# Sequence Changes in a Nanobody Interface with a BrnT Family Toxin

The target was a BrnT family toxin from the Terrabacteria group, possibly one domain of a longer protein.

Target sequence: MRVDELIWDDWNEEHIAKHGVSPEEVEDACQTKPVRARLVRDDTYALLGVTNGGRHLAVFLARRGKNIYYVVTARDMDVRERKSFGRR

Starting nanobody, which served as the first template: QVQLVESGGGLVQAGGSLRLSCAASGFLSDDTEMRWYRQAPGKEREWVAAIFVGGGPTYYADSVKGRFTISRDNAKNTVYLQMNSLKPEDTAVYYCNVVDYSASVFGPDYWGQGTQVTVSA

Predicted structure:
């Protein structure tokens, strides 16, 4: 999965702030290797990534164009997600 | 755990309107997104519209923008799809789906059984 652009608006920035996540952290997690992504719905991906600061995020992305995604939400990974991320 | 029941489908002439309902059982968190999909015979299922339980913007596929409106009744755990200016191309089985983004990505997926919408020329 390749992310060329993330779409931000006031709503999704405020929404992720409820989980203590900033847009900068989401951008970082999407661009910092390793990244693991899976399709969770037809047009929506769960991206598992780690920020440069070591924060393990689950980022949910809805496709809006070729390699262009709207950030639906983001939160810390749960235990199963961290285990899956670390196995590779 | 979560059950979804769609209703409101039927036969309508082109230019007409229908309102679909999707009733959800159980607790839905503010991180839950409720969605409508549709699948026409011989075609892949496609996303139609989405709304968050906790509020926020509504989202629409380009093919339905300006004609369809998604809304939610929080007290009833029900989402609606108001479909106006219907076209024969809108003929499909319409499915309700929920995604709880606070839940594990390895968790179960919840879909309704679908409701048929048929738009005659």

All structures described here, and every gain, loss or absence of change in binding, are computed estimates and not laboratory measurements.

## 1. Serine 102 to alanine

In simulations of the complex with the target, the mutant carrying the serine 102 to alanine swap was predicted to bind about as favorably as the template, which was therefore kept. Residues are counted sequentially along each chain, and position 102 lies in CDR3 of the nanobody. Ser102 had made only slight contact with Arg75 of the target, and Ala102 did the same. Elsewhere, the binder's Tyr59 came to rest against the target's Arg64. Removing one small hydroxyl from a side chain that did so little probably cost nothing for that reason.

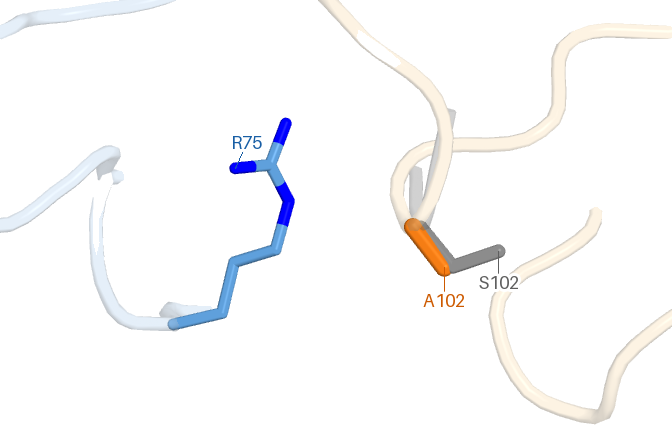
Close-up of the serine 102 to alanine swap near Arg75 of the target, with the old side chain in gray, the new one in orange and the target residue in blue. Here and below, any dashes link polar atoms that lie close in one sampled model; the description keeps to bonds found in a majority of the models.

## 2. Tyrosine 59 to isoleucine with tyrosine 101 to lysine

Basically, this pair of swaps pushed predicted binding sharply downward, and the template stayed in place. Tyr59, in CDR2, had stacked against the target's Tyr70 and hydrogen-bonded to it. Tyr101, in CDR3, had lain against Phe60, Val72 and Thr73 of the target, while its backbone hydrogen-bonded to Arg75. Neither replacement was placed reliably in the model, so no new contacts can be read for Ile59 or Lys101. A likely contributor was the exchange of an aromatic ring for a charged, flexible chain beside Phe60 and Val72, but the two swaps were made together and their shares cannot be separated.

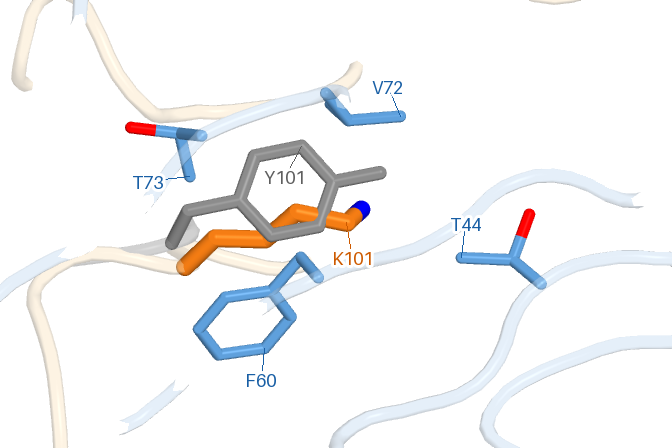
Close-up of the tyrosine 101 to lysine swap, with Thr44, Phe60, Val72 and Thr73 of the target.

## 3. Aspartate 31 to threonine with phenylalanine 106 to leucine

In terms of predicted binding, this double mutant was a step backward from the template, which was retained. Asp31, in CDR1, had hydrogen-bonded to His15 and His19 of the target; Thr31 only packed against His15. Phe106, in CDR3, had covered Arg80, Glu81 and Ser84 as well as Arg38, whereas Leu106 kept no more than a light touch on Arg38. The neighboring Val105 also lost its packing on the target's Ala46 and Glu81. The smaller, non-aromatic leucine probably covered too little of this surface, although the lost hydrogen bonds of Asp31 may have mattered as well.

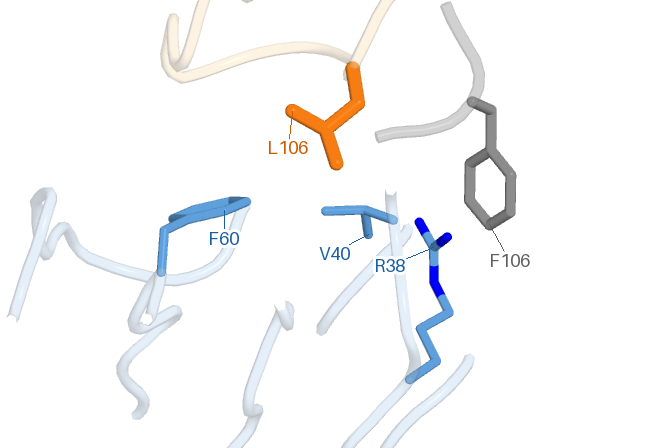
Close-up of the phenylalanine 106 to leucine swap, with the old binder laid onto the new pose and Arg38, Val40 and Phe60 of the target.

## 4. Aspartate 30 to glutamate

In this model, the aspartate 30 to glutamate swap appeared to leave the binder no better or worse at binding the target, and the template did not change. Asp30, in CDR1, had made slight contact with His15 of the target. Glu30, which carries the same charge on a longer side chain, formed a salt bridge with the target's Lys18. The new pairing brought no visible benefit, perhaps because a charge pair at a water-exposed edge gains little over the water it displaces.

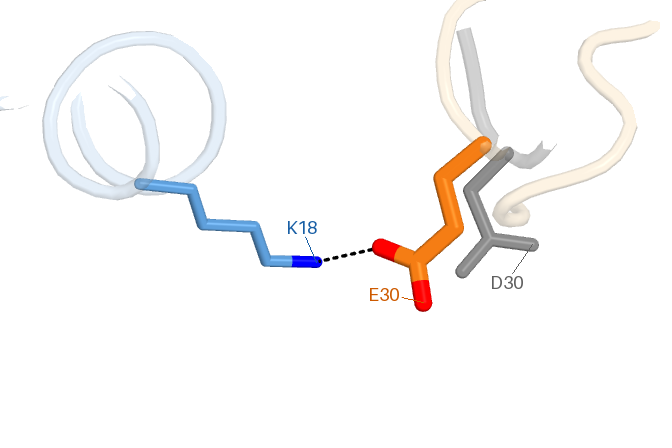
Close-up of the aspartate 30 to glutamate swap, with Lys18 of the target.

## 5. Arginine 35 to serine with phenylalanine 52 to isoleucine

According to the prediction, this pair of swaps made the binder no better or worse at holding the target, so the template was kept. Arg35, in CDR1, had packed on the target's Arg41 and hydrogen-bonded to Thr44; Ser35 merely brushed Arg41. In CDR2, Phe52 had packed on Trp11, His15 and Val72, and Ile52 kept Trp11 and Val72 but gave up His15. The binder's Tyr59 lost its hydrogen bond to Tyr70. In return, Asp31 gained a hydrogen bond and packing with the target's Thr73, and Glu33 formed a salt bridge with Arg41. These gains may have offset the losses, but the pair does not show what either swap would do alone.

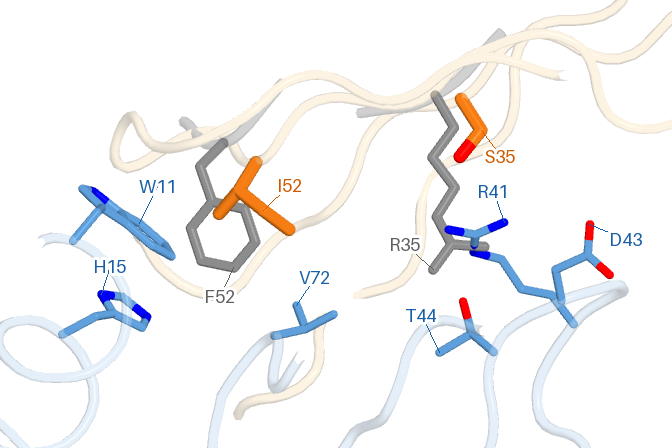
Close-up of the phenylalanine 52 to isoleucine and arginine 35 to serine swaps, with Trp11, His15, Arg41, Asp43, Thr44 and Val72 of the target.

## 6. Proline 57 to alanine with aspartate 109 to tyrosine

On this prediction, the two swaps together would make binding weaker, and the template stood. Pro57, in CDR2, had packed on the target's Trp11, and Ala57 still did. The clearer change was in CDR3, where Asp109 had formed a salt bridge with the target's Arg41. Tyr109 packed on Val40 instead, and the binder's Ser104 lost its hydrogen bond to Asp78. The loss of a negative charge beside Arg41 is a plausible cause, though a contribution from position 57 cannot be excluded.

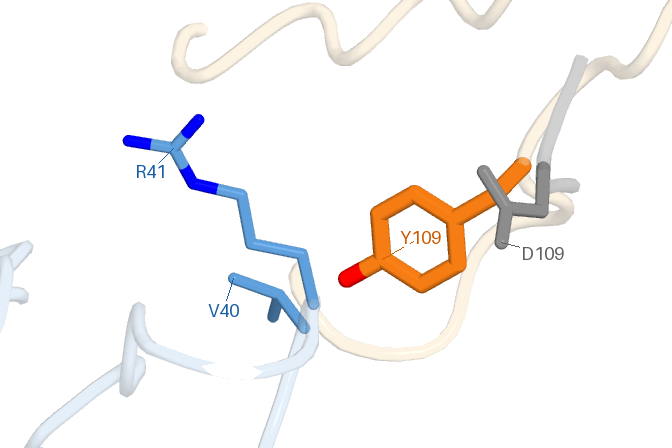
Close-up of the aspartate 109 to tyrosine swap, with Val40 and Arg41 of the target.

## 7. Aspartate 30 to serine with phenylalanine 52 to glutamate

In simulations of the complex with the target, this double mutant was predicted to bind less favorably than the template, which remained in use. At position 30 the contact hardly changed, since Ser30 touched His15 as lightly as Asp30 had. At position 52, phenylalanine's packing on Trp11, His15 and Val72 disappeared, and Glu52 formed a salt bridge with the target's Arg64. The neighboring Val53 picked up His15, but Tyr59 lost both its hydrogen bond and its packing with Tyr70. A charged side chain probably suited the surface around Trp11 and Val72 poorly, and the new salt bridge did not make up the difference.

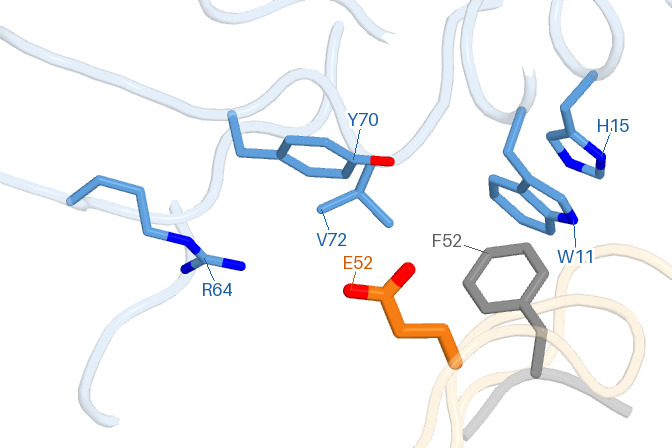
Close-up of the phenylalanine 52 to glutamate swap, with Trp11, His15, Arg64, Tyr70 and Val72 of the target.

## 8. Valine 99 to asparagine

Basically, the valine 99 to asparagine swap pushed predicted binding upward, and this mutant became the new template. Val99, in CDR3, had packed on the target's Arg41, and Asn99 occupied the same place. Around it, Asp31 gained a hydrogen bond and packing with Thr73, and the backbone of Glu33 hydrogen-bonded to Arg41. There were losses too: Tyr59 gave up its contacts with Tyr70, and Ser104 its hydrogen bond to Asp78. A polar side chain may simply be a better neighbor for the charged Arg41 than a greasy one.

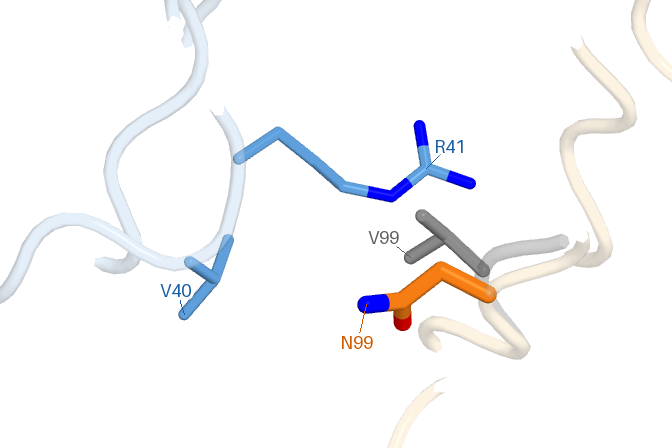
Close-up of the valine 99 to asparagine swap, with Val40 and Arg41 of the target.

## 9. Tyrosine 59 to proline with tyrosine 101 to asparagine

In terms of predicted binding, this double mutant was a long step backward from the template, which was kept. In that template Tyr59 only grazed Arg64 and Tyr70, and Pro59 still grazed Arg64. Tyr101 had far more to lose. It had hydrogen-bonded to Arg41 and packed on Thr44, Phe60, Val72 and Thr73, while Asn101 kept only Phe60, Thr73 and the backbone hydrogen bond to Arg75. Asp31, Glu33 and Arg35 also lost contacts, with Thr73, Arg41 and Asp42 respectively. The missing aromatic ring at position 101 was probably important, but the swap at position 59 leaves some doubt.

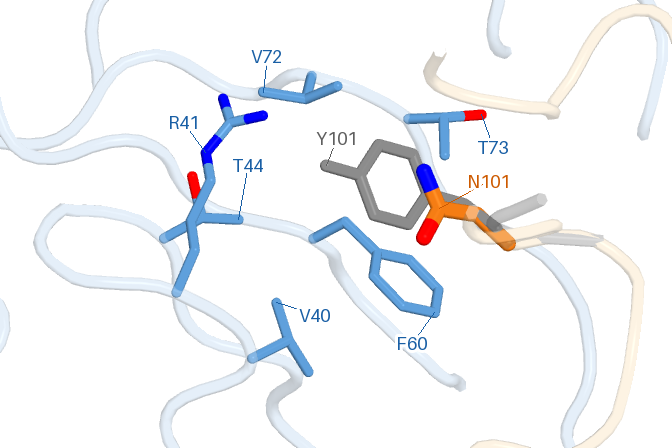
Close-up of the tyrosine 101 to asparagine swap, with Val40, Arg41, Thr44, Phe60, Val72 and Thr73 of the target.

## 10. Glycine 55 to alanine

In this model, the glycine 55 to alanine swap appeared to leave the binder worse at binding the target, and the template was unchanged. Gly55, in CDR2, had made slight contact with the target's Trp11. Ala55 formed a backbone hydrogen bond to Trp11, and Ser104 regained one to Asp78. Against this, the backbone of Glu33 lost its hydrogen bond to Arg41, and Phe52 lost its packing on His15. The contacts alone do not settle the matter, but even a methyl group may have been unwelcome bulk where glycine had none.

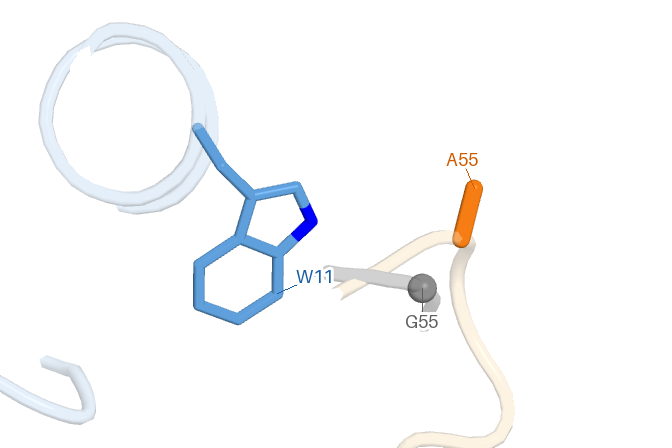
Close-up of the glycine 55 to alanine swap, with Trp11 of the target.

## 11. Phenylalanine 52 to isoleucine with valine 105 to isoleucine

According to the prediction, this pair of swaps made the binder better at holding the target, and the double mutant became the template. Ile52 kept phenylalanine's packing on Trp11 and Val72 but not on His15. Val105, in CDR3, had packed on Arg38, Ala46, Phe60 and Glu81 of the target. Ile105 kept all four and added Leu48, and its backbone hydrogen bond to Glu81 persisted. Pro57 also came to pack on Tyr70. The slightly larger aliphatic side chain at position 105 probably filled the nonpolar surface more fully, although the gain belongs to the pair.

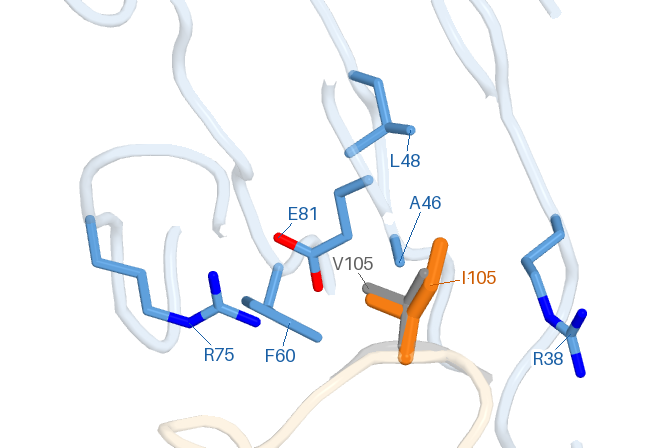
Close-up of the valine 105 to isoleucine swap, with Arg38, Ala46, Leu48, Phe60, Arg75 and Glu81 of the target.

## 12. Isoleucine 52 to tryptophan with phenylalanine 106 to leucine

On this prediction, the two swaps would make binding much weaker, and the template was retained. Trp52 packed on Trp11 and Val72 as Ile52 had, and reached His15 as well. Leu106 kept Arg80 but lost Glu81 and Ser84, which Phe106 had covered. Asp31 let go of Thr73. Arg35 lost its salt bridge with Asp42, while the framework residue Arg45 gained one with the same aspartate. Tyr37 and Ser104 added hydrogen bonds to Asp43 and Asp78. The reduced coverage by leucine is a reasonable partial explanation, but the bulk of Trp52 may have contributed, and the two effects cannot be told apart.

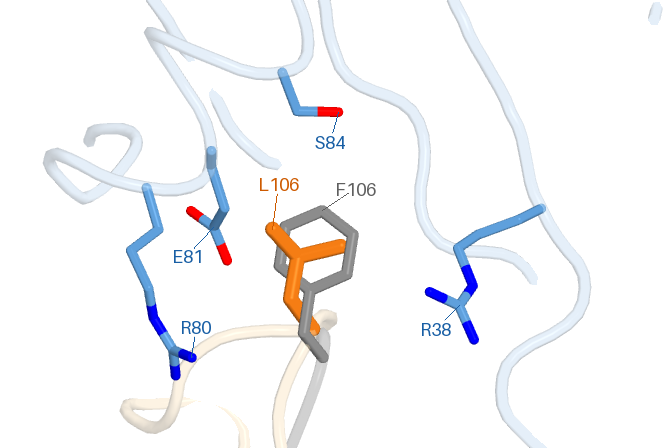
Close-up of the phenylalanine 106 to leucine swap, with Arg38, Arg80, Glu81 and Ser84 of the target.

## 13. Isoleucine 105 to phenylalanine

In simulations of the complex with the target, the isoleucine 105 to phenylalanine mutant was predicted to bind far less favorably than the template, which stayed. Phe105 still packed on Arg38, Ala46, Leu48 and Glu81, and its backbone hydrogen-bonded to Arg38 as well as Glu81. It lost Phe60, however, and the backbone of Ala103 lost its hydrogen bond to Arg75. This was the only swap made, so the drop can be assigned to it. The flat, bulky ring probably fitted less well than the compact isoleucine.

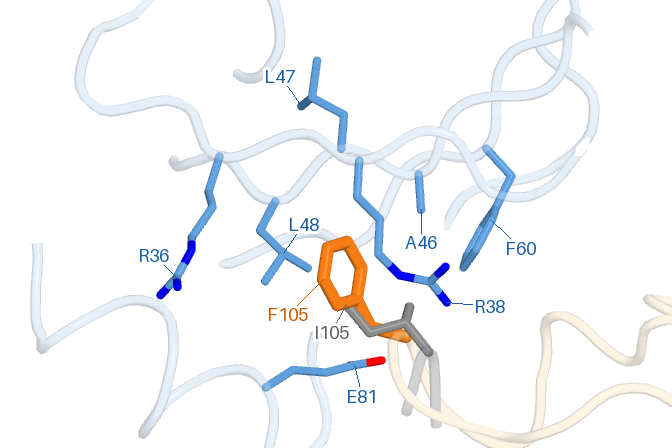
Close-up of the isoleucine 105 to phenylalanine swap, with Arg36, Arg38, Ala46, Leu47, Leu48, Phe60 and Glu81 of the target.

## 14. Isoleucine 52 to leucine with tyrosine 101 to phenylalanine

Basically, this pair of swaps pushed predicted binding nowhere, and the template was kept. Leu52 held Trp11 and Val72 and added His15. Phe101 lost tyrosine's hydrogen bond to Arg41, but it kept Phe60, Val72, Thr73 and the backbone hydrogen bond to Arg75, and gained Val40. Nearby, Arg35 lost its salt bridges with Asp42 and Asp43, and Tyr37 its hydrogen bond to Asp42, while Glu33 and Trp47 packed on Arg41 and Asp42. The retained aromatic ring may explain why position 101 tolerated this change, unless a gain at position 52 hid a small loss.

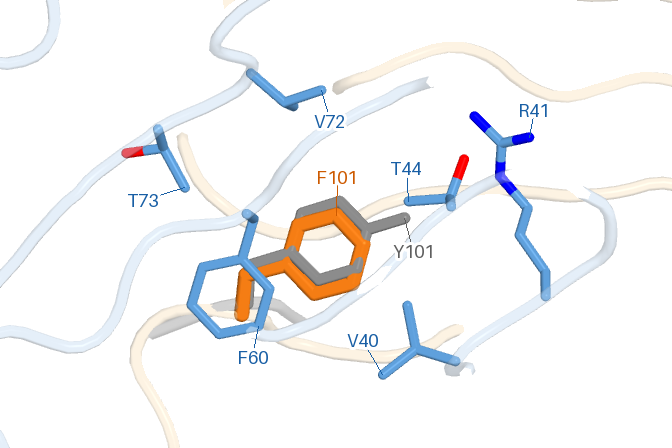
Close-up of the tyrosine 101 to phenylalanine swap, with Val40, Arg41, Thr44, Phe60, Val72 and Thr73 of the target.

## 15. Aspartate 109 to tyrosine

In terms of predicted binding, the aspartate 109 to tyrosine swap, now made alone, was a step backward from the template, which was retained. Asp109 had only grazed Arg41 in this template, and Tyr109 grazed Val40 instead. The binder's Tyr101 gained packing on Thr44, which did not rescue the mutant. The contact changes were small, so the explanation is tentative: a negative charge near Arg41 was probably worth more than an aromatic ring there.

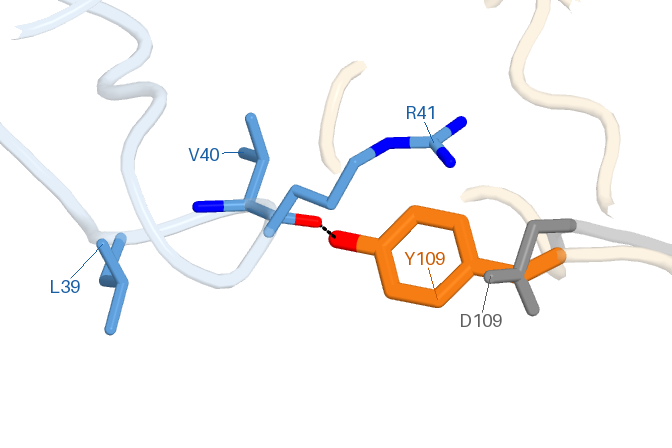
Close-up of the aspartate 109 to tyrosine swap, with Leu39, Val40 and Arg41 of the target.

## 16. Arginine 35 to lysine with proline 57 to phenylalanine

In this model, the two swaps together appeared to leave the binder much worse at binding the target, and the template stood. Arg35 had formed salt bridges with Asp42 and Asp43, hydrogen-bonded to Thr44 and packed on Arg41 despite their like charges. Lys35 merely touched Arg41. Phe57 kept proline's packing on Tyr70 but lost Trp11. Tyr37 and Asn97 lost hydrogen bonds to Asp42 and Arg41, while Ser104 gained one to Asp78. Lysine kept the positive charge but not arginine's network of contacts, which may account for part of the drop; Phe57 may account for the rest.

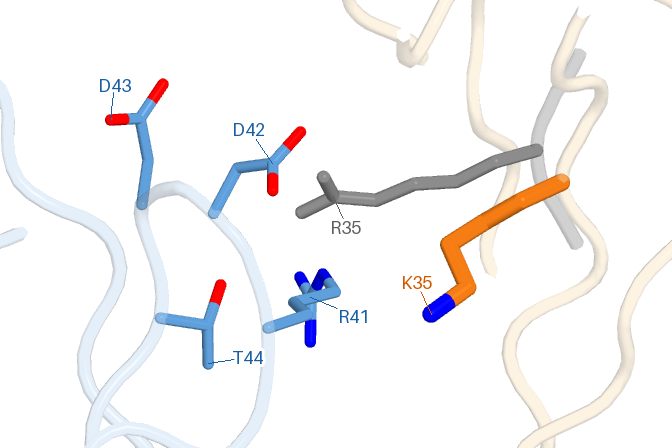
Close-up of the arginine 35 to lysine swap, with Arg41, Asp42, Asp43 and Thr44 of the target.

## 17. Glycine 55 to phenylalanine with phenylalanine 106 to leucine

According to the prediction, this pair of swaps made the binder worse at holding the target, and the template did not change. Despite its size, Phe55 touched Trp11 as lightly as Gly55 had. Leu106 gave up Arg80, Glu81 and Ser84 and kept only a faint contact with Arg38. Pro57 also lost its packing on Tyr70. The loss of aromatic coverage at position 106 probably hurt, with added bulk at position 55 as a second possible cause.

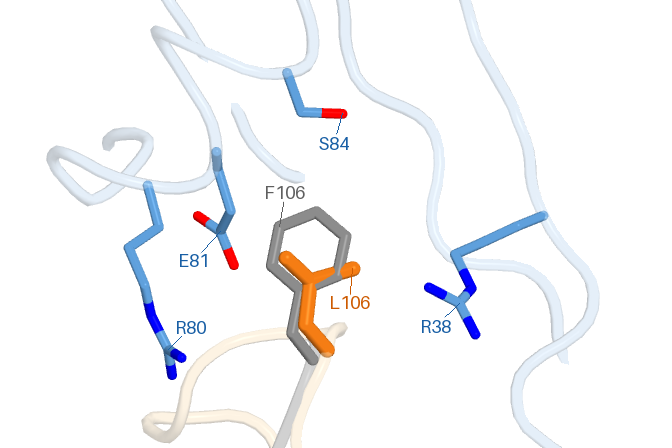
Close-up of the phenylalanine 106 to leucine swap, with Arg38, Arg80, Glu81 and Ser84 of the target.

## 18. Tyrosine 59 to arginine with serine 104 to threonine

On this prediction, the two swaps together would make binding stronger, and the double mutant replaced the template. Tyr59 had packed on the target's Arg64. Arg59 still did so, despite the like charges, and formed a salt bridge with Asp43. Ser104 had only brushed Arg75, Asp78, Arg80 and Glu81, whereas Thr104 hydrogen-bonded to Asp78. Pro57 lost its packing on Trp11. Both swaps added a polar contact with an acidic target residue, which may explain the gain, but its division between them is unknown.

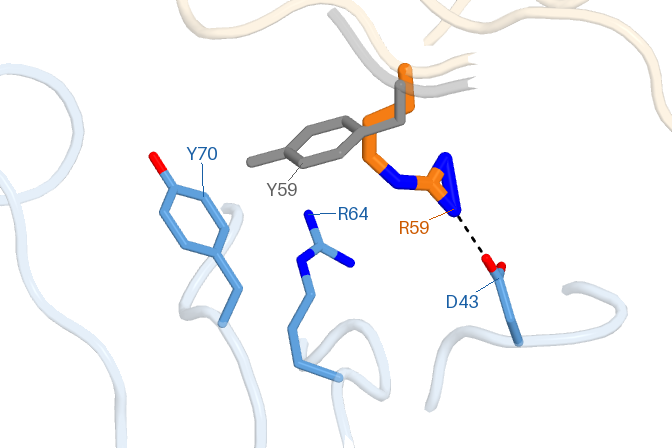
Close-up of the tyrosine 59 to arginine swap, with Asp43, Arg64 and Tyr70 of the target.

## The best design and what the target favors

This last mutant was the best design overall, and it was predicted to bind far better than the starting nanobody. It carried five swaps: phenylalanine 52 to isoleucine, tyrosine 59 to arginine, valine 99 to asparagine, serine 104 to threonine and valine 105 to isoleucine.

Final design: QVQLVESGGGLVQAGGSLRLSCAASGFLSDDTEMRWYRQAPGKEREWVAAIIVGGGPTRYADSVKGRFTISRDNAKNTVYLQMNSLKPEDTAVYYCNVNDYSATIFGPDYWGQGTQVTVSA

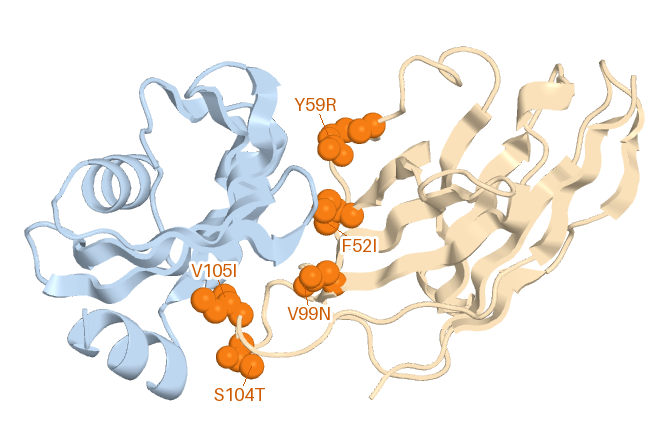
The whole final complex, with the target in pale blue, the binder in pale orange and the side chains that differ from the start as orange spheres.

The predictions favored a CDR3 that set nonpolar and aromatic side chains against the target's strands and polar ones against its charged residues. Position 105 called for a compact aliphatic side chain against Ala46, Leu48 and Phe60: isoleucine was part of an improvement, and phenylalanine alone was far worse. Position 101 appeared to need an aromatic ring over Phe60, Val72 and Thr73, since phenylalanine was tolerated while lysine and asparagine accompanied large losses. Phenylalanine at position 106 covered Arg80, Glu81 and Ser84, and all three mutants with leucine there fell back, though each carried a second swap.

Around Arg41, the predictions favored asparagine over valine at position 99 and aspartate over tyrosine at position 109, both supported by single swaps. The acidic residues Asp42, Asp43 and Asp78 offered partners for Arg35, Arg59 and Thr104. The evidence for Arg35 was mixed, because serine there was neutral and lysine far worse, each alongside another swap. The benefits of Arg59 and Thr104 were seen only together.

In CDR2, position 52 accepted isoleucine or leucine against Trp11 and Val72, while the mutants with glutamate or tryptophan there did worse. Glycine was best left at position 55, where alanine alone was harmful. The predictions therefore advise against charge on the nonpolar patches, extra bulk at positions 55 and 105, and the loss of aromatic rings at positions 101 and 106. They also caution that a new salt bridge is no guarantee of a gain, as Glu30 showed.